An isoleucine on a helix of TusC, a sulfurtransferase complex subunit from Sessilibacter corallicola, lay at the centre of the site addressed by this antibody Fv. All structures and outcomes described here came from computation, and none was measured experimentally.

Target: MTPKNLLFVIRQTPYGPLPGKEIVDALLACSAYGQNISILFINDGVFHLSPNQQTQLIKKSSVEKMLSALAIYDIDEIYACEESIALRNITLSGGPLTVTLLDRSKINALMSKQNKLLSF

Starting design: VH: QVQLVESGPEMRKPGESLKISCKTSGYSSTNVFIAWVRQLPGKGLQWMGIIELKENIKRYHPSVQGHVTMSTDSSLTTAYLQWSSLKASDTGIYYCARRLGFFGPSSDLFSWGQGTLVTVSS VL: DIQLTQSPDSLAVSLGERATINCKSSQSLFYEYYKKYLLAWYQHKSGQPPKLLFFWADTRASGVSDRFSGSGSGTDFTLTIDNLQAEDVALYYCQHSGFGLRNFGQGTKLEIK

Modelled complex:
């Protein structure tokens, strides 16, 4: 079976009830089939990267499950929209994830390389 | 500081079930990642998989997927490795080892249990 | 999957001499973000659990003698043991520490001769 390149595009805040569970379930399923997974945080999705919200205020098990799934499956191609970060004044230092910031042209290039995009 | 204590040696016949344990201690209530590594007779070390105890997220090496089950207890301090039906080829030494964190760039297997000898023979 | 091939399978070296163990991976282990090679070395003595010697190819783990050194780049990695001691008799394994499954090399048996 040939692995596919999948990009998880996370657009929604971590504090919503349903998208978090769907993201984790999809991550686990795709990882179990040996797919090549990358993550892009964009728009309100970048709130996953805030150290205060992730370290002090994260109460939902779905966010902790996502971090554990990323760690277990060695998903280290993690990207964030530079503009979305700047507009929301997010400070990345001290957060649990190490990410590569991308401008619009690099996001377009990233997306064009994927076999599938999964939007959340 | 971190200690991993495995259950004692086991003898079984093919087709029997078995559950071995790895009790963890010496750290705070953080996420704990436990890998299982085995050495079969005349073979080298084989990574079998890893479990994160708090969230119960698991990853199996394909060579053991469907043959073994990793799990934890309700206190989240013990990792288990379990067979529903042992084979003679399962004979070997089974180690548990701790990965240090969520995203370590290192090999991350810094703390190891003493090993559990499993013997499966008629 | 990344496959690791060690050479030699078995090695006999006189006390006080240098032992050299090689590990070759099926693809580059370079991780651009950290600028490191995700390769570890383990020592496995009879009757003991494995012991981590090096991670990131060349970073010595705590409590590992200065006689040991790790090196390499790309797909080719080396563990070197200088001034060989009787206590160094063991099996030695490389393992990749990222990029999916965490496979070990097949191992190298080191003996005193």
């Amino acid at each position: 079976m040939t692995p596919k390149n999948l990009l998880f595009v996370i657009r929604q805040t971590p504090y919503g009830p349903l998208p978090g569970k769907e993201i984790v379930d999809a991550l686990l399923a795709c990882s179990a089939y040996g797919q090549n997974i990358s993550i892009l945080f964009i728009n309100d999705g970048v709130f996953h990267l805030s150290p205060n919200q992730q370290t002090q205020l994260i109460k939902k098990s779905s966010v902790e499950k996502m971090l554990s799934a990323l760690a277990i499956y060695d998903i280290d191609e993690i990207y964030a929209c530079e503009e979305s970060i700047a507009l929301r004044n997010i400070t990345l230092s001290g957060g649990p994830l190490t990410v590569t910031l991308l401008d619009r042209s690099k996001i377009n290039a990233l997306m064009s390389k994927q076999n599938k995009l999964l939007s959340f | 500081q971190v200690q991993l204590v495995e259950s004692g040696p086991e003898m079984r016949k093919p087709g029997e079930s078995l559950k071995i344990s790895c009790k963890t201690s010496g750290y705070s209530s953080t996420n704990v990642f436990i890998a299982w590594v085995r050495q079969l007779p005349g073979k080298g070390l084989q990574w079998m998989g890893i479990i994160e105890l708090k969230e119960n997220i698991k990853r199996y090496h394909p060579s053991v997927q469907g043959h073994v089950t990793m799990s934890t207890d309700s206190s989240l301090t013990t990792a288990y490795l379990q067979w529903s039906s042992l084979k003679a080829s399962d004979t070997g030494i089974y180690y548990c080892a701790r990965r240090l964190g969520f995203f370590g760039p290192s090999s991350d297997l810094f703390s190891w249990g003493q090993g559990t000898l499993v013997t499966v023979s008629s | 999957d990344i496959q690791l091939t060690q050479s030699p399978d078995s090695l006999a070296v006189s006390l006080g001499e240098r032992a050299t163990i090689n590990c070759k991976s099926s693809q580059s282990l370079f991780y651009e973000y950290y600028k490191k090679y995700l390769l570890a070395w383990y020592q496995h003595k009879s009757g003991q659990p494995p012991k981590l010697l090096f991670f990131w190819a060349d970073t010595r783990a705590s409590g590992v003698s200065d006689r040991f050194s790790g090196s390499g780049s790309g797909t080719d990695f080396t563990l070197t043991i200088d001034n060989l001691q009787a206590e160094d008799v063991a099996l030695y394994y490389c393992q990749h520490s990222g990029f999916g499954l965490r496979n070990f090399g097949q191992g190298t048996k080191l003996e005193i001769k």

Numbering is sequential along each chain. Antibody residues are marked heavy or light, and all others belong to TusC.

Initially, that isoleucine, Ile72, was surrounded by heavy Phe33, Ile50, Glu52, Ile57 and Arg59. In the following loop, Asp74 formed salt bridges with heavy Arg59, heavy Arg99 and light Arg102. Each candidate was made from, and compared with, the best design so far, termed the baseline.

## Candidate 1

Heavy G104S was flagged as probably indistinguishable from the baseline in predicted binding. Neither glycine nor serine at this CDR-H3 position made steady contact with TusC, although neighbouring heavy Phe103 shifted from Leu70 and Ala71 toward Pro96. The substitution was not retained.

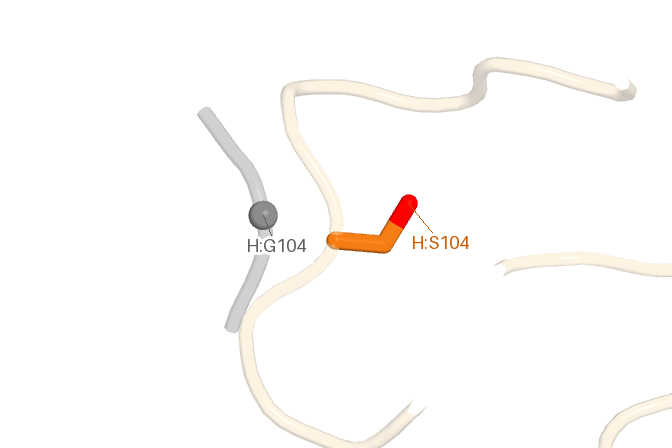
Heavy G104S is shown with no target residue near enough to draw; close-ups colour old side chains gray, new ones orange and target residues blue. Here and below, any dashes link polar atoms that lie close in one sampled model; some don't hold up in repeat predictions, and the text doesn't count them.

## Candidate 2

The light G100E variant outperformed the baseline in predicted binding and replaced it. The CDR-L3 glycine had grazed Asp74, whereas the glutamate had no steady partner. Elsewhere, hydrogen bonds formed from heavy Asn31 to Ser68 and light Tyr34 to Asp76, while heavy Arg59 lost its bond to the Ile72 backbone. Any benefit was therefore probably indirect.

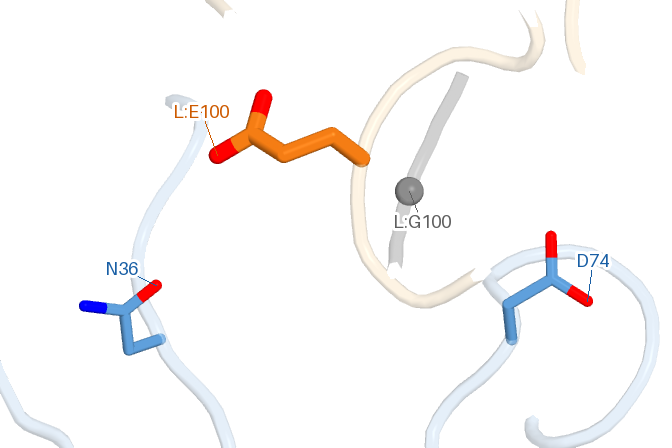
Light G100E is shown with target Asn36 and Asp74.

## Candidate 3

Heavy E55Y, F102Y and G104S with the light reversion E100G were classified by the prediction as affinity-enhancing. In CDR-H2, heavy Glu55 had placed its negative charge near Glu64. The tyrosine instead hydrogen-bonded to Glu64 and the Ser61 backbone and lay against Glu64 and Lys65, plausibly relieving repulsion.

Heavy Tyr102 kept the phenylalanine's contacts, heavy Ser104 had no steady partner, and light Gly100 again grazed Asp74. Heavy Glu52 lost its hydrogen bond to Ser68. No substitution could be credited individually, and all were carried forward.

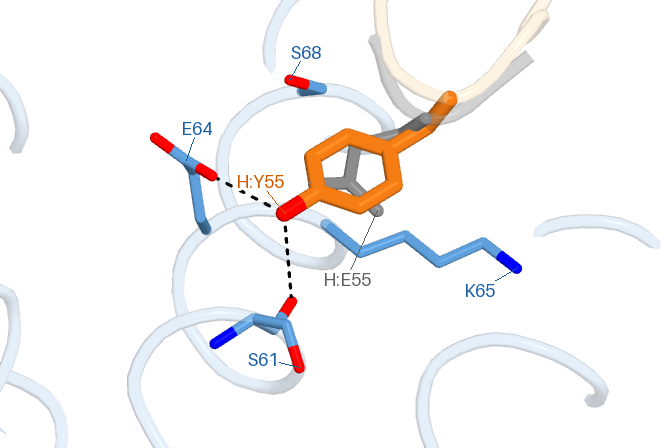
Heavy E55Y is shown with target Ser61, Glu64, Lys65 and Ser68.

## Candidate 4

Benchmarked against the baseline, light Y31H ranked about equally for predicted binding. The CDR-L1 histidine rested on Asp76, as the tyrosine had, and added a hydrogen bond to its backbone. Heavy Arg59 also regained its Asp74 salt bridge. These additions brought no evident advantage, and the baseline stood.

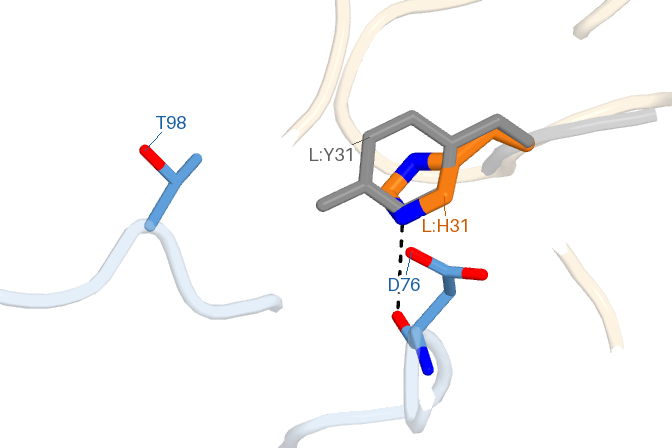
Light Y31H is shown with target Asp76 and Thr98.

## Candidate 5

Heavy N31V and I50V with light F99L did essentially nothing to predicted binding and were not kept. Heavy Val31 still met Glu64, and heavy Val50 still reached Ile72 despite being smaller than isoleucine. Light Leu99, like the phenylalanine, only skimmed the acidic loop around Asp74.

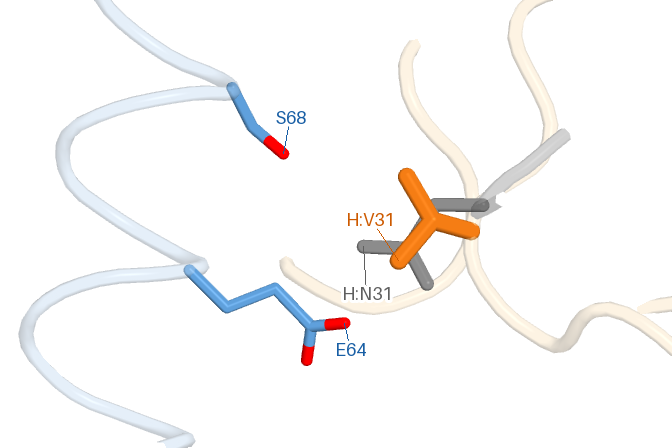
Heavy N31V is shown with target Glu64 and Ser68.

## Candidate 6

When heavy F33L and light Y31N and Y33H were introduced, predicted binding held steady. Heavy Phe33 had covered Ser68, Ala71 and Ile72, but leucine reached only Ile72. Light Asn31 traded packing on Asp76 for a hydrogen bond, and light His33 left the tyrosine's partner, Thr100, to bond with the Asp76 backbone. Polar gains may have offset lost packing, and the baseline was unchanged.

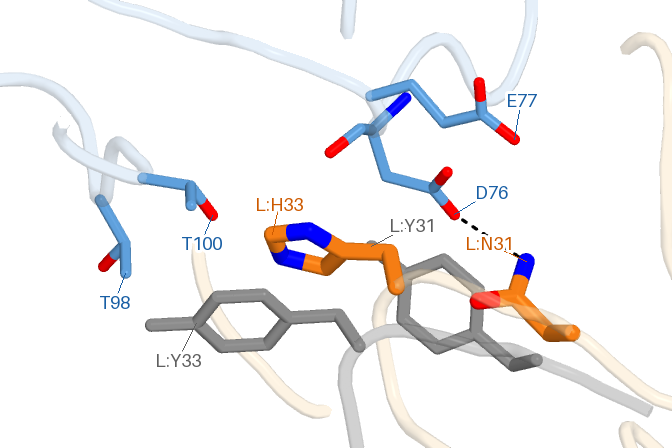
Light Y33H and Y31N are shown with target Asp76, Glu77, Thr98 and Thr100, with the old binder superposed on the new pose.

## Candidate 7

Heavy N31K and Y55T with light Y31T were flagged as probably equivalent to the baseline in modelled binding and were not adopted. Heavy Thr55 lacked the tyrosine's hydrogen bonds to Ser61 and Glu64, but kept its packing and bonded to Ser68. Heavy Lys31 also bonded to Ser68, replacing the asparagine's contact with Glu64, while light Thr31 retained little contact with Asp76. A small, uncharged residue thus seemed acceptable at heavy position 55, at least in this combination.

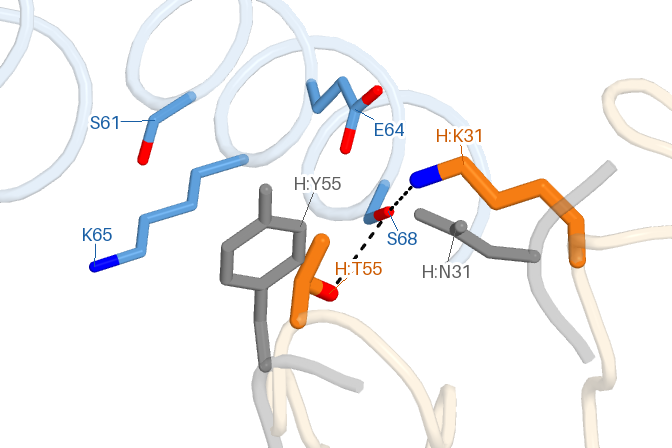
Heavy Y55T and N31K are shown with target Ser61, Glu64, Lys65 and Ser68.

## Candidate 8

The variant carrying heavy F33G, I57L and R59Y greatly underperformed the baseline in predicted binding and was discarded. Heavy Phe33 and Ile57 had together covered the helix from Lys65 to Ile72, and heavy Arg59 had lain against Tyr73. The new complex could not be modelled with confidence, so its contacts were unknown. Stripping the ring from heavy position 33 may have opened a cavity over Ile72, but its effect was not isolated.

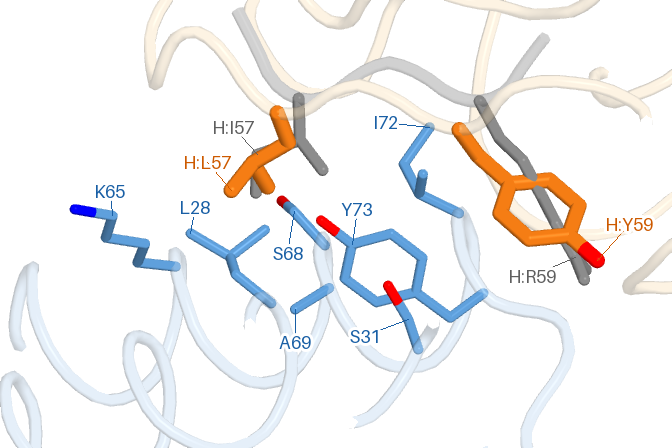
Heavy I57L and R59Y are shown with target Leu28, Ser31, Lys65, Ser68, Ala69, Ile72 and Tyr73.

## Candidate 9

Heavy F33L and E52T with light F99Y and G100H were classified as strongly affinity-reducing in the prediction and were rejected. Heavy Leu33 and Thr52 still touched Ile72, but both lost Ser68, and the leucine also lost Ala71. Light Tyr99 settled against Asp76, while light His100, like glycine, only brushed Asp74. Because heavy F33L had been tolerated in candidate 6, shortening both heavy side chains together may have uncovered too much helix, although the light substitutions could also have contributed.

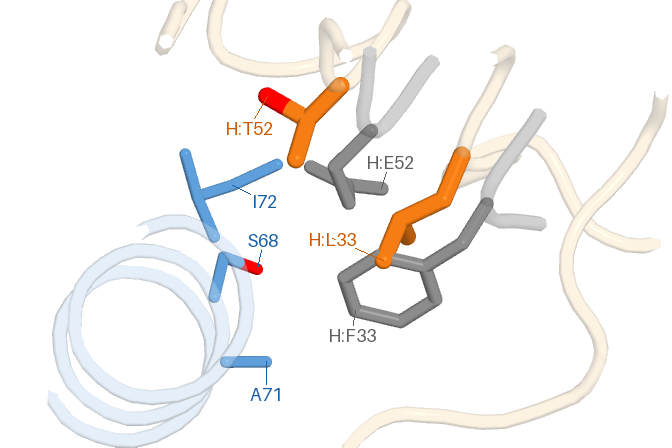
Heavy F33L and E52T are shown with target Ser68, Ala71 and Ile72.

## Candidate 10

Against the baseline, light G98A ranked about equally for computed binding. The CDR-L3 glycine had been marginally in contact with Asp74, and alanine found no steady partner. The added methyl group appeared to offer nothing and was not retained.

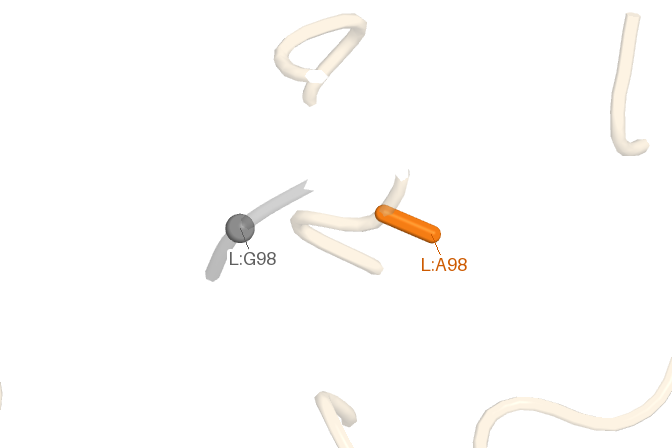
Light G98A is shown with the old binder superposed on the new pose and no target residue near enough to draw.

## Candidate 11

The effect of heavy S106H with light Y33F and F99Y was to improve predicted binding, and this candidate became the baseline. In CDR-H3, heavy Ser106 had made no steady contact, whereas histidine reached Asp74 and hydrogen-bonded to Asp76. Light Phe33 lay across Asp76, Glu77 and Tyr79 instead of Thr100. Light Tyr99, replacing a phenylalanine that scarcely met Asp74, covered Gly34, Gln35 and Asn36 and hydrogen-bonded to the last.

Light Tyr31 also bonded to Glu77, and light Gly100 to the Tyr73 backbone, although heavy Arg99 lost its Asp74 salt bridge. The broader interface probably explained the gain, which belonged to the set as a whole; light F99Y had sat differently in candidate 9.

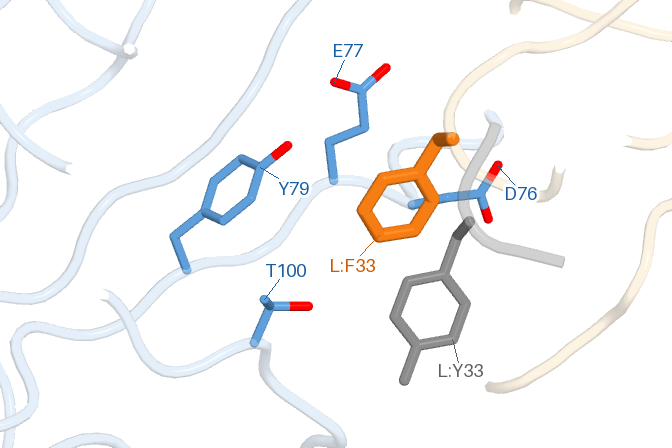
Light Y33F is shown with target Asp76, Glu77, Tyr79 and Thr100, with the old binder superposed on the new pose.

## Candidate 12

When light G100D was introduced, predicted binding declined, and glycine was kept. Its backbone hydrogen bonds to Tyr73 and Asp74 disappeared, aspartate made no steady contact, and light Tyr99 withdrew from Gly34 and Gln35. Restored salt bridges from heavy Arg59 and Arg99 to Asp74 did not compensate. Since glutamate had helped here before those backbone bonds existed, their loss seemed a likelier cause than negative charge alone.

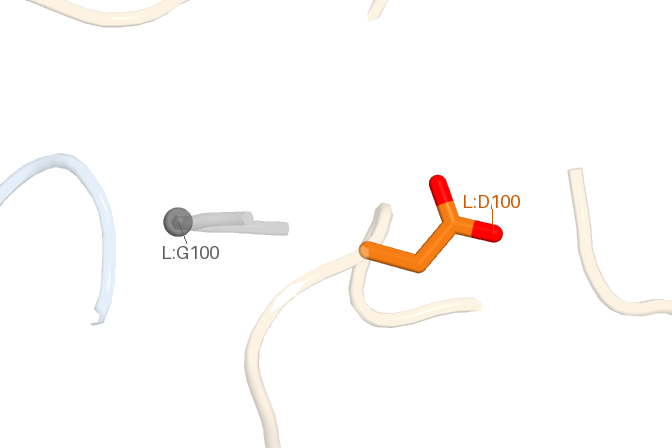
Light G100D is shown with the old binder superposed on the new pose and no target residue near enough to draw.

## Candidate 13

Light R102K was flagged as probably weaker than the baseline in predicted binding and was dropped. Lysine preserved the salt bridge from CDR-L3 to Asp74, but light Tyr31 lost Glu77 and heavy Phe103 lost Pro96, even as heavy Arg59 returned to Ile72. Arginine's broad guanidinium group may have held the interface in an arrangement that lysine could not.

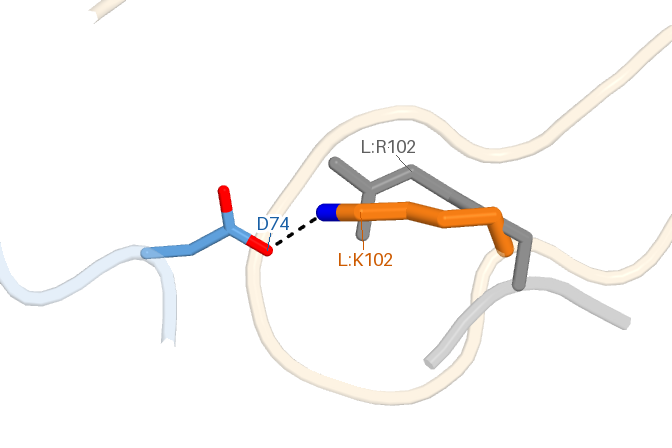
Light R102K is shown with target Asp74.

## Candidate 14

The heavy F103W variant paralleled the baseline in predicted binding and was not adopted. Phenylalanine had rested on Pro96 and Leu97, whereas the bulkier tryptophan made no steady contact. This hydrophobic patch apparently contributed little.

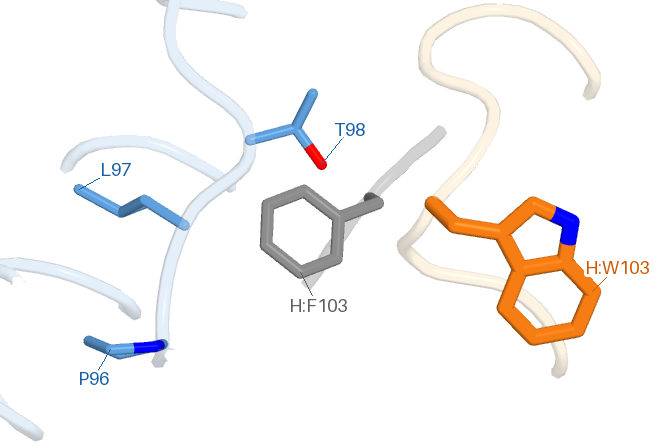
Heavy F103W is shown with target Pro96, Leu97 and Thr98.

## Final design and target preferences

Candidate 11 was the best overall, with a confidently modelled interface and predicted binding far better than the starting design's. It carried heavy E55Y, F102Y, G104S and S106H and light Y33F and F99Y.

Final design: VH: QVQLVESGPEMRKPGESLKISCKTSGYSSTNVFIAWVRQLPGKGLQWMGIIELKYNIKRYHPSVQGHVTMSTDSSLTTAYLQWSSLKASDTGIYYCARRLGYFSPHSDLFSWGQGTLVTVSS VL: DIQLTQSPDSLAVSLGERATINCKSSQSLFYEFYKKYLLAWYQHKSGQPPKLLFFWADTRASGVSDRFSGSGSGTDFTLTIDNLQAEDVALYYCQHSGYGLRNFGQGTKLEIK

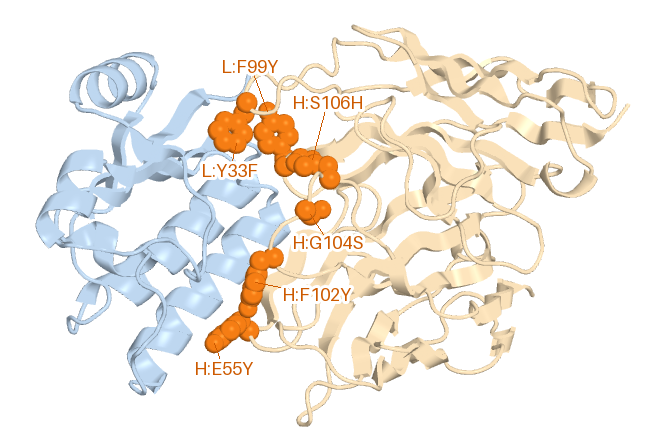
The final complex is shown with the target pale blue, the binder pale orange and side chains differing from the start as orange spheres.

The predictions favoured a well-covered helix from Ser68 to Ile72, supplied by hydrophobic heavy Phe33, Ile50 and Ile57 together with heavy Glu52. Beside Glu64, they favoured an uncharged hydrogen-bonding residue at heavy position 55. Asp74 was best matched by arginine at light position 102, with glycine at light position 100 allowing close backbone pairing. The best design also placed heavy His106 and the rings of light Tyr31, Phe33 and Tyr34 along Asp76 and Glu77, and light Tyr99 against Asn36.

The predictions disfavoured lysine at light position 102, aspartate at light position 100 once the backbone pairing had formed, and combinations that thinned the cover over the helix at several positions. Extra hydrogen bonds or salt bridges did not by themselves ensure better predicted binding.